The target is the capsid protein of Floricoccus tropicus, possibly a single domain of it.

Target sequence: MDFIHQLVTNINENAELPLKSIIGYLKPQESLVCYPLVGSKVIKAYYDDSKDREINLEFAMKSDDQKRIHETLWKLQNYLEELEELISDDSSFSFDGINITNTPFVNQIDDKGNYIFMLDIKAKITTYKKEKN

Starting binder sequence: DDEIEELYEKINELLDELRIRFDEAEEDGGEGNEELAEKYRNAFFYYKKRLNAASGGSEDELEELAEEFLESFEELAN

Predicted complex (target, then binder):
Amino acid sequence: MDFIHQLVTNINENAELPLKSIIGYLKPQESLVCYPLVGSKVIKAYYDDSKDREINLEFAMKSDDQKRIHETLWKLQNYLEELEELISDDSSFSFDGINITNTPFVNQIDDKGNYIFMLDIKAKITTYKKEKN
Amino acid sequence: DDEIEELYEKINELLDELRIRFDEAEEDGGEGNEELAEKYRNAFFYYKKRLNAASGGSEDELEELAEEFLESFEELAN
Repeated sequence: MDFIHQLVTNINENAELPLKSIIGYLKPQESLVCYPLVGSKVIKAYYDDSKDREINLEFAMKSDDQKRIHETLWKLQNYLEELEELISDDSSFSFDGINITNTPFVNQIDDKGNYIFMLDIKAKITTYKKEKN
Repeated sequence: DDEIEELYEKINELLDELRIRFDEAEEDGGEGNEELAEKYRNAFFYYKKRLNAASGGSEDELEELAEEFLESFEELAN
């Protein structure tokens, strides 16, 4: 299931952010990252083994420029709120939508004056357990 | 530096493993698994917060974090 990779690729190609999002956790340098949080779950299972799922994701951005973070995460939030379609390469999922669970907020300020903001989302997808040849 | 990069990668792997262990424990259900899942969840958020605080830190800080994290992970897994 390639959902997170497809989401991040879509954002990097279409959301017109000043830097690319990377899948992974924060590093010391200025970065925008995306990683799954705990608590993703199956909401409904069907007889054909398809499942409705909630996927918890967090975007984090680190920079010494608070205005740049705010502009970046606000733009990202607006893009995600309007995202209606995301295509799987192998038909392993269909995209049902995204809800913003926490708008951008200051999580920390490190010893070197870098700000760390978070944006939390919940993606709703349906997954399918079919192999394609 | 290469050593700092390796420590970040190690800590990232432990965070991902905690998340996976949480999801597995929650999927299996049961009373014992619910308590274990909560411990994995708390550890995940605790160590993620610790990593964020160390993100501008020294190699010594990251080594200490990685050692503490690995020890805690082994205790939870047993």

All structures and effects on binding here are a model's predictions, presumably reasonable guesses but not measurements.

## Variant 1: N52I

N52I, in the binder's second helix, scored about level with the starting design. The asparagine had hydrogen-bonded to target Q108. Isoleucine gave up that bond and settled against target L26, Q108, I116 and M118, a largely hydrophobic patch. Meanwhile, binder E5 traded its salt bridge with target K27 for a hydrogen bond to Q29. Gains and losses may have cancelled, and the starting design remained the parent sequence.

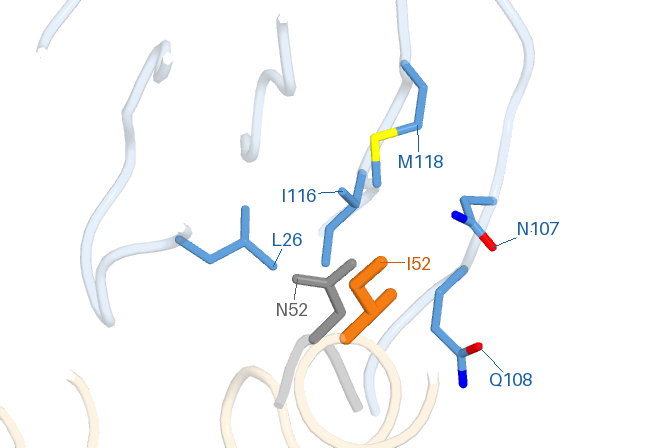
N52I is shown near target L26, Q108, I116 and M118, with the old side chain gray, the new one orange and target residues blue. Dashes in these pictures mark polar contacts in a single prediction; only those that persist from model to model count as bonds in the text.

## Variant 2: R19I

Predicted binding was weaker with R19I, a change in the first helix. The long arginine had lain along target P36, L37 and V38, whereas isoleucine reached only P36. A short, branched side chain probably could not follow this stretch of the target, however hydrophobic it was. The change was dropped.

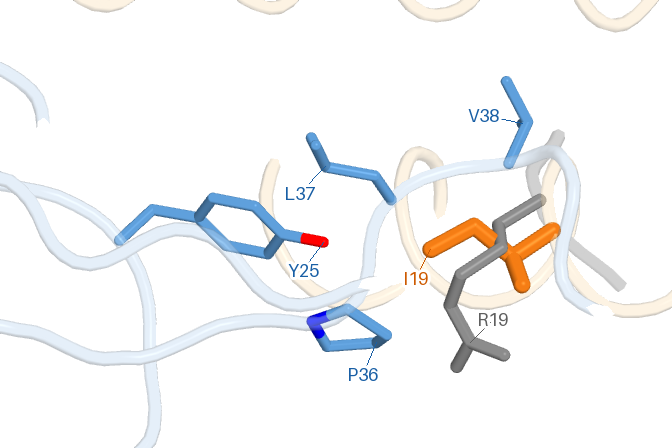
Close-up of R19I with target Y25, P36, L37 and V38.

## Variant 3: Y8F

Y8F, also in the first helix, made no real difference to the score and was not kept. Tyrosine had rested on target P28, and phenylalanine touched both K27 and P28, although binder E5 lost its salt bridge to K27. The ring, which can lie flat against a proline, seemed to matter more than the hydroxyl.

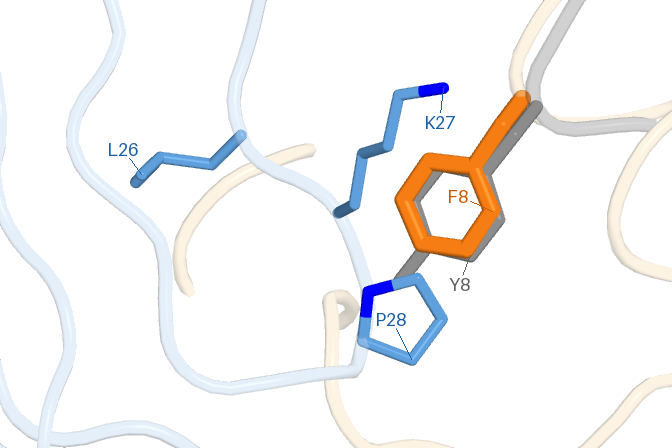
Y8F beside target L26, K27 and P28.

## Variant 4: L15M

With L15M, predicted binding was essentially unchanged. Both leucine and methionine leaned from the first helix against target Y25, suggesting that either hydrophobic side chain could serve. Binder N12 gained a hydrogen bond to the backbone of Y25, while binder D16 and N52 lost theirs to target Y25 and Q108. The parent sequence kept its leucine.

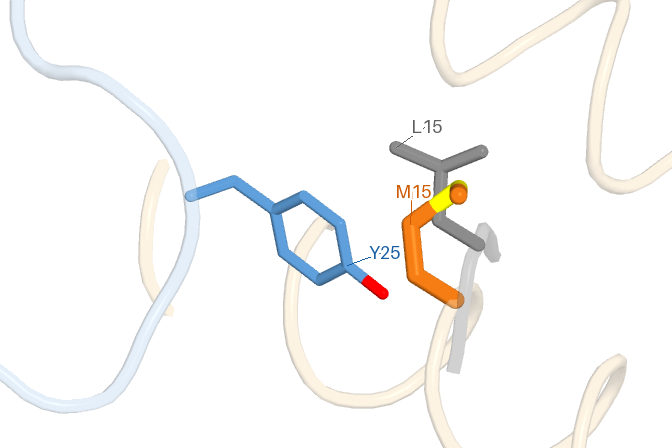
L15M next to target Y25.

## Variant 5: D23T

D23T scored below the parent sequence and was discarded. The aspartate, in the first helix, had only grazed target V38, G39 and S40, and threonine made no lasting contact. Farther away, the salt bridge from binder E5 to target K27 and the hydrogen bond from binder N52 to target Q108 disappeared. The local contacts did little to explain the decline.

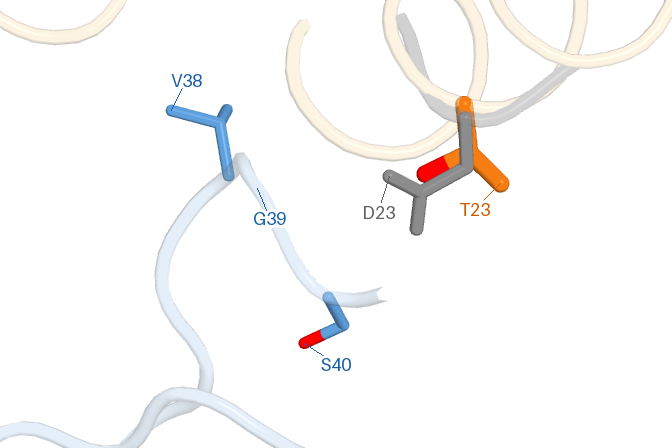
D23T with target V38, G39 and S40.

## Variant 6: R41E

R41E, in the second helix, was neither superior nor inferior by the score. Arginine had rested against target V38, which glutamate only brushed. Since even a charge reversal was tolerated, this contact probably contributed little. The change was not adopted.

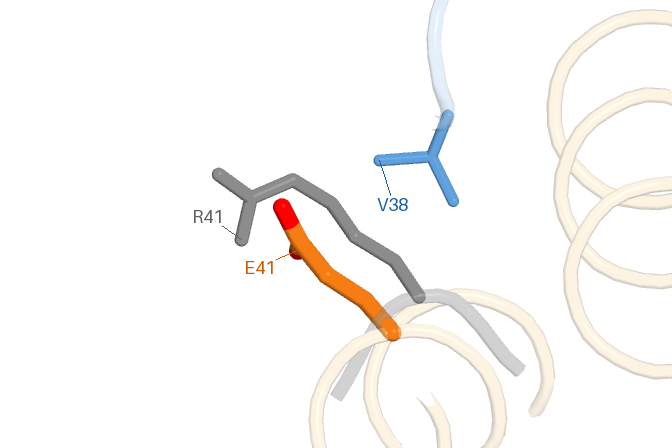
R41E alongside target V38.

## Variant 7: D23Y

D23Y was inferior by the score and was set aside. Unlike the barely engaged aspartate, tyrosine pressed against target S40 and hydrogen-bonded to it and to the backbone of L37, though binder E5 again lost its salt bridge. Additional contacts thus did not guarantee a higher score. With threonine also unfavorable, aspartate may have helped through its charge or its effect on the binder itself.

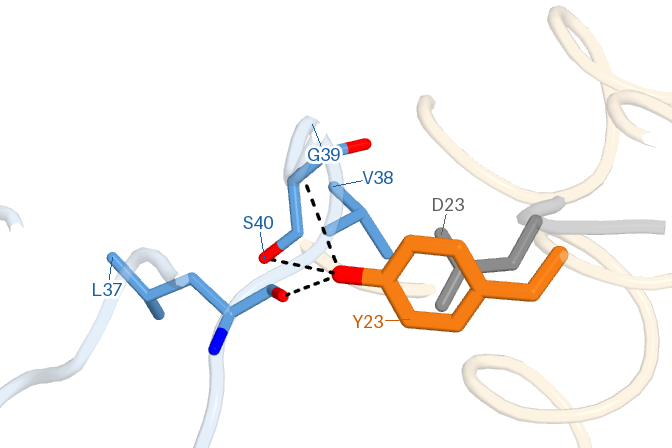
D23Y near target L37, V38, G39 and S40.

## Variant 8: L15S/F22I/K49G

L15S/F22I/K49G scored far below the parent sequence, and the model could not place the binder reliably. In the first helix, L15 had covered target Y25, and F22 had covered V38 and G39. K49, in the second, had scarcely reached target Q108. Shrinking hydrophobic side chains and putting flexible glycine into a helix could each have hurt, but their effects could not be separated. None was kept.

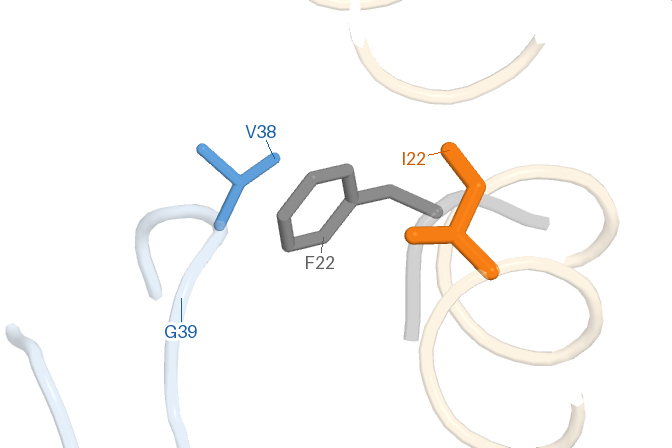
F22I with target V38 and G39, the variant laid onto the earlier design's pose.

## Variant 9: R19Q/F22Q/R41Y

Predicted binding was much weaker for R19Q/F22Q/R41Y, which had no trustworthy placement on the target and was rejected. All three original binder residues had touched target V38, with R19 also spanning P36 and L37. The glutamines plausibly offered this nonpolar stretch too little hydrocarbon surface, although no single change could be blamed.

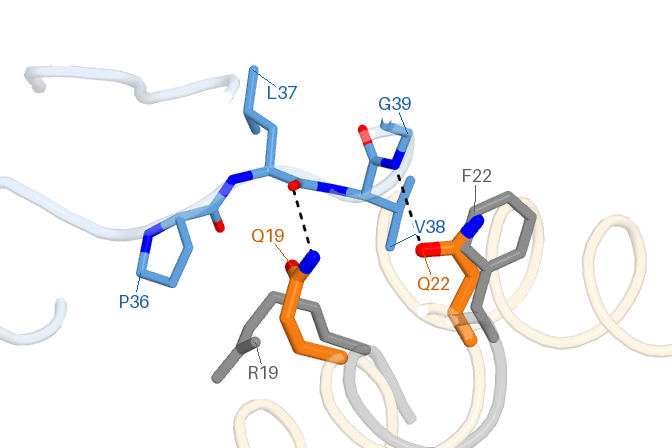
R19Q and F22Q by target P36, L37, V38 and G39.

## Variant 10: N12S

N12S scored above the starting design and became the parent sequence. Asparagine and serine both sat against target Y25 from the first helix, so the contacts did not account for the gain. Perhaps the smaller side chain left the tyrosine ring more room.

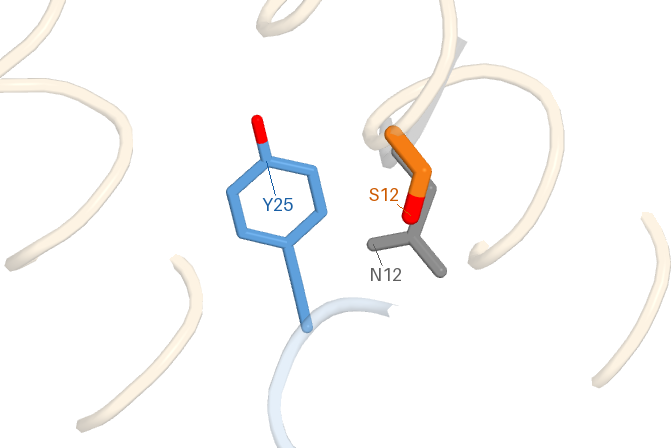
N12S beside target Y25.

## Variant 11: Y8F/F44M/E61D

Y8F/F44M/E61D was far inferior by the score and was not carried forward. Binder F8 preserved the tyrosine's contacts with target L26, K27 and P28. In the third helix, D61 no longer placed a negative charge near target D111, as E61 had. In the second, however, M44 held only target V38, where phenylalanine had also held L37. Binder F45 lost V38 too, and binder D16 lost its hydrogen bond to target Y25. Because Y8F alone had been neutral earlier, losing the ring at position 44 was a plausible, unproven cause.

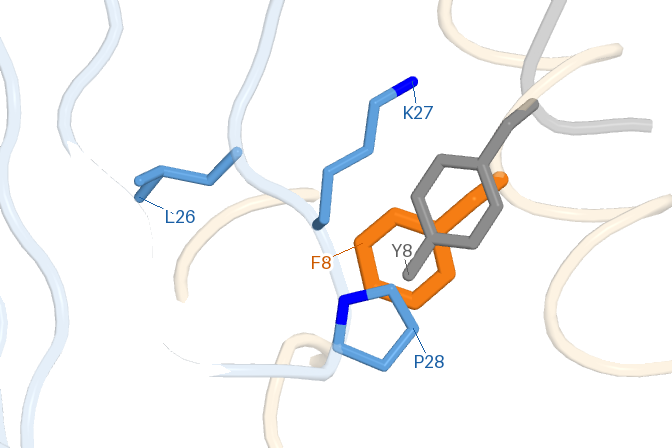
Y8F with target L26, K27 and P28.

## Variant 12: N33A/K48L/G57S

N33A/K48L/G57S gave stronger predicted binding, and all three changes entered the parent sequence. In the second helix, K48 had touched target Y35 and formed a salt bridge with E58. Leucine surrendered the bridge but nestled against both Y25 and Y35, a natural setting for a nonpolar side chain. Position 33, in the same helix, stayed clear of the target, and the new loop serine at 57 just skimmed target D111. Binder F45 also reached target L37, and binder S55 gained a hydrogen bond to target D110. K48L looked the likeliest contributor, but it was not tested alone.

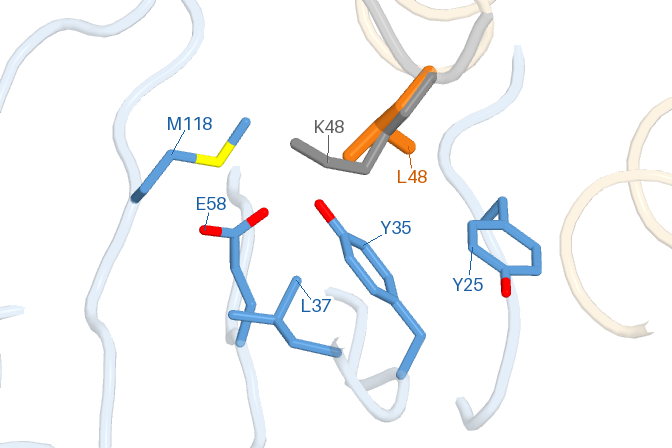
K48L among target Y25, Y35, L37, E58 and M118.

## Variant 13: F44Y

The F44Y variant scored below the parent sequence, so phenylalanine stayed. Tyrosine retained the contacts with target L37 and V38 and added a hydrogen bond to the backbone of P36. At a distance, binder S55 lost its hold on target P28, D111 and K112. Accommodating the hydroxyl may have nudged the binder at a cost that the new bond did not repay.

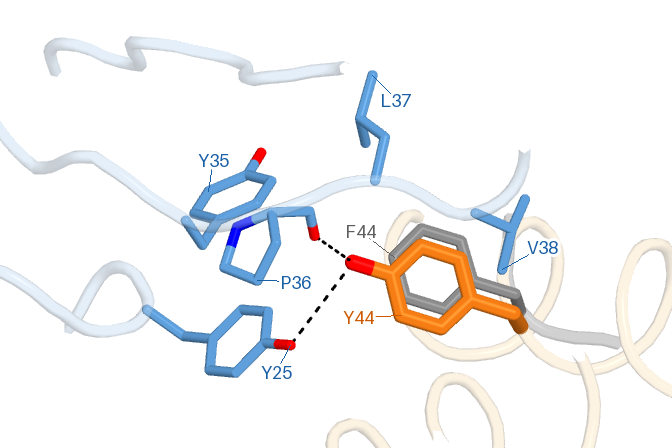
F44Y with target Y25, Y35, P36, L37 and V38.

## Variant 14: E9Q/F44Y/L48E

For E9Q/F44Y/L48E, predicted binding was far weaker, and no dependable complex emerged. E9Q removed the first-helix charge that had paired with target K27, and F44Y had already been unfavorable alone. L48E put an acid where leucine had met target Y25 and Y35, probably within repelling distance of target E58. Each could have contributed, and all were discarded.

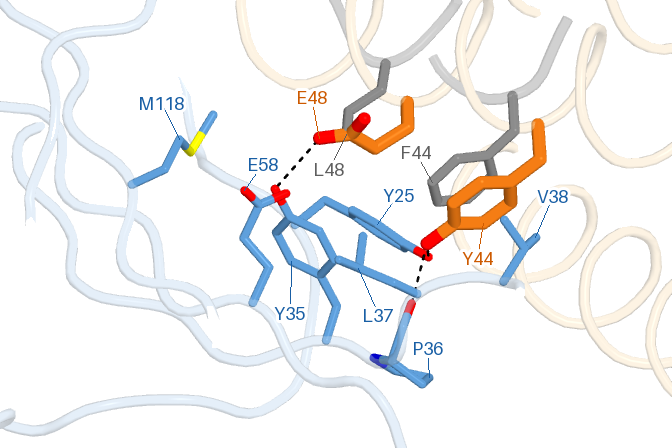
F44Y and L48E near target Y25, Y35, P36, L37, V38 and E58.

## Variant 15: R19K

R19K, despite preserving the charge, scored far below the parent sequence and was dropped. Lysine touched target P36 and hydrogen-bonded to Y25 but, like isoleucine before it, missed L37 and V38. Binder E5 and S55 also lost their polar links to target K27 and K62. Arginine's length and flat guanidinium group apparently offered something that positive charge alone did not.

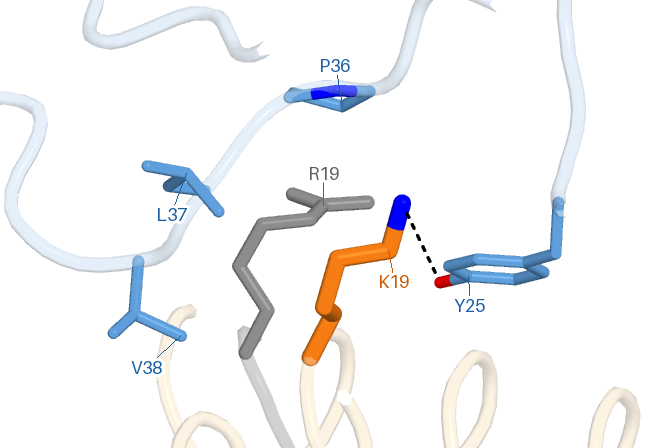
R19K with target Y25, P36, L37 and V38.

## Variant 16: L48F

L48F proved greatly inferior by the score, and leucine was retained. Phenylalanine kept the contacts with target Y25 and Y35 and extended to M118. However, binder R19 came away from target L37 and V38, and binder E5 lost its salt bridge. The rigid ring may have been too bulky for a site that suited leucine.

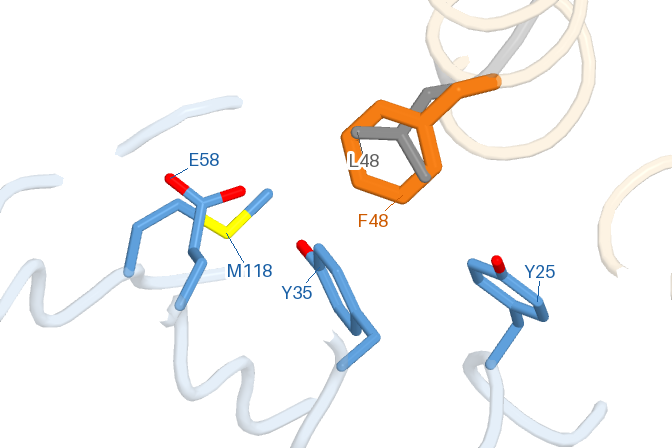
L48F among target Y25, Y35, E58 and M118.

## Variant 17: N52I

On the current parent sequence, N52I gave stronger predicted binding and was kept. The asparagine had made a backbone hydrogen bond to target K62. Isoleucine instead lodged against target L26 and M118, with a backbone hydrogen bond to Q108. The binder shifted, bringing its I4, Y8 and F44 against target P28, L26 and Y25, respectively. Binder E5 lost its salt bridge and R19 left target L37 and V38, as with L48F, so those losses alone could not explain either outcome.

The same change had been neutral in the starting design. One interpretation is that L48, a helical turn away, now let isoleucine extend a continuous hydrophobic surface.

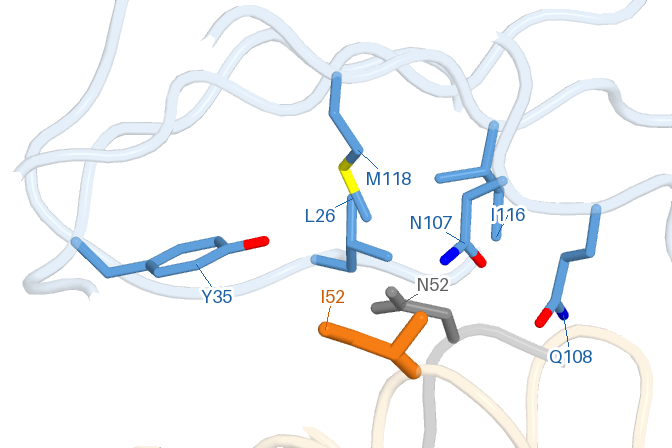
N52I with target L26, Y35, N107, Q108, I116 and M118.

## What the target wants from a binder

The best design combined N12S/N33A/K48L/N52I/G57S. It scored far above the starting design, and its interface was predicted with confidence.

Final binder sequence: DDEIEELYEKISELLDELRIRFDEAEEDGGEGAEELAEKYRNAFFYYLKRLIAASGSSEDELEELAEEFLESFEELAN

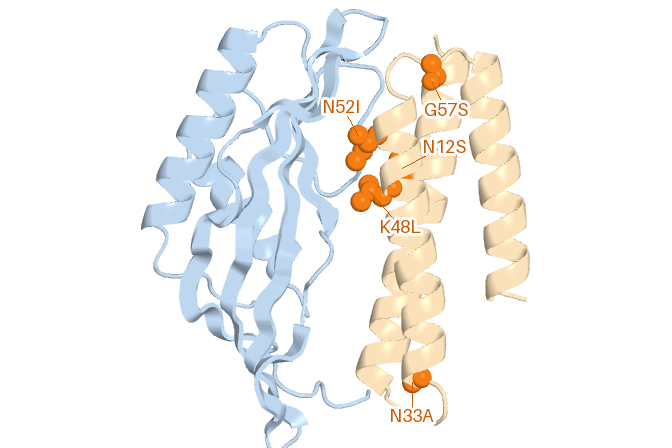
The final complex, with the target pale blue, the binder pale orange and side chains that differ from the start as orange spheres.

The predictions favor a hydrophobic face on the binder's second helix. Phenylalanines at 44 and 45 together cover target Y25 and P36 through V38, leucine at 48 meets Y25 and Y35, and isoleucine at 52 meets L26 and M118.

On the first helix, they favor arginine at 19 against target P36 and a small serine at 12. Leucine or methionine at 15 suits target Y25, and an aromatic ring at 8 suits the segment from L26 to P28. Hydrogen bonds complete the modelled interface: binder E5 to target Q29, D16 to Y25, and S55 to K62 and D110.

The predictions argue against isoleucine or lysine at binder position 19, threonine or tyrosine at 23, tyrosine at 44 and phenylalanine at 48. Methionine at 44, an acid at 48, serine at 15 and replacements for F22 are also suspect, though they were seen only in combinations. Overall, the model favors nonpolar side chains of the right size over simply adding bulk or hydrogen bonds.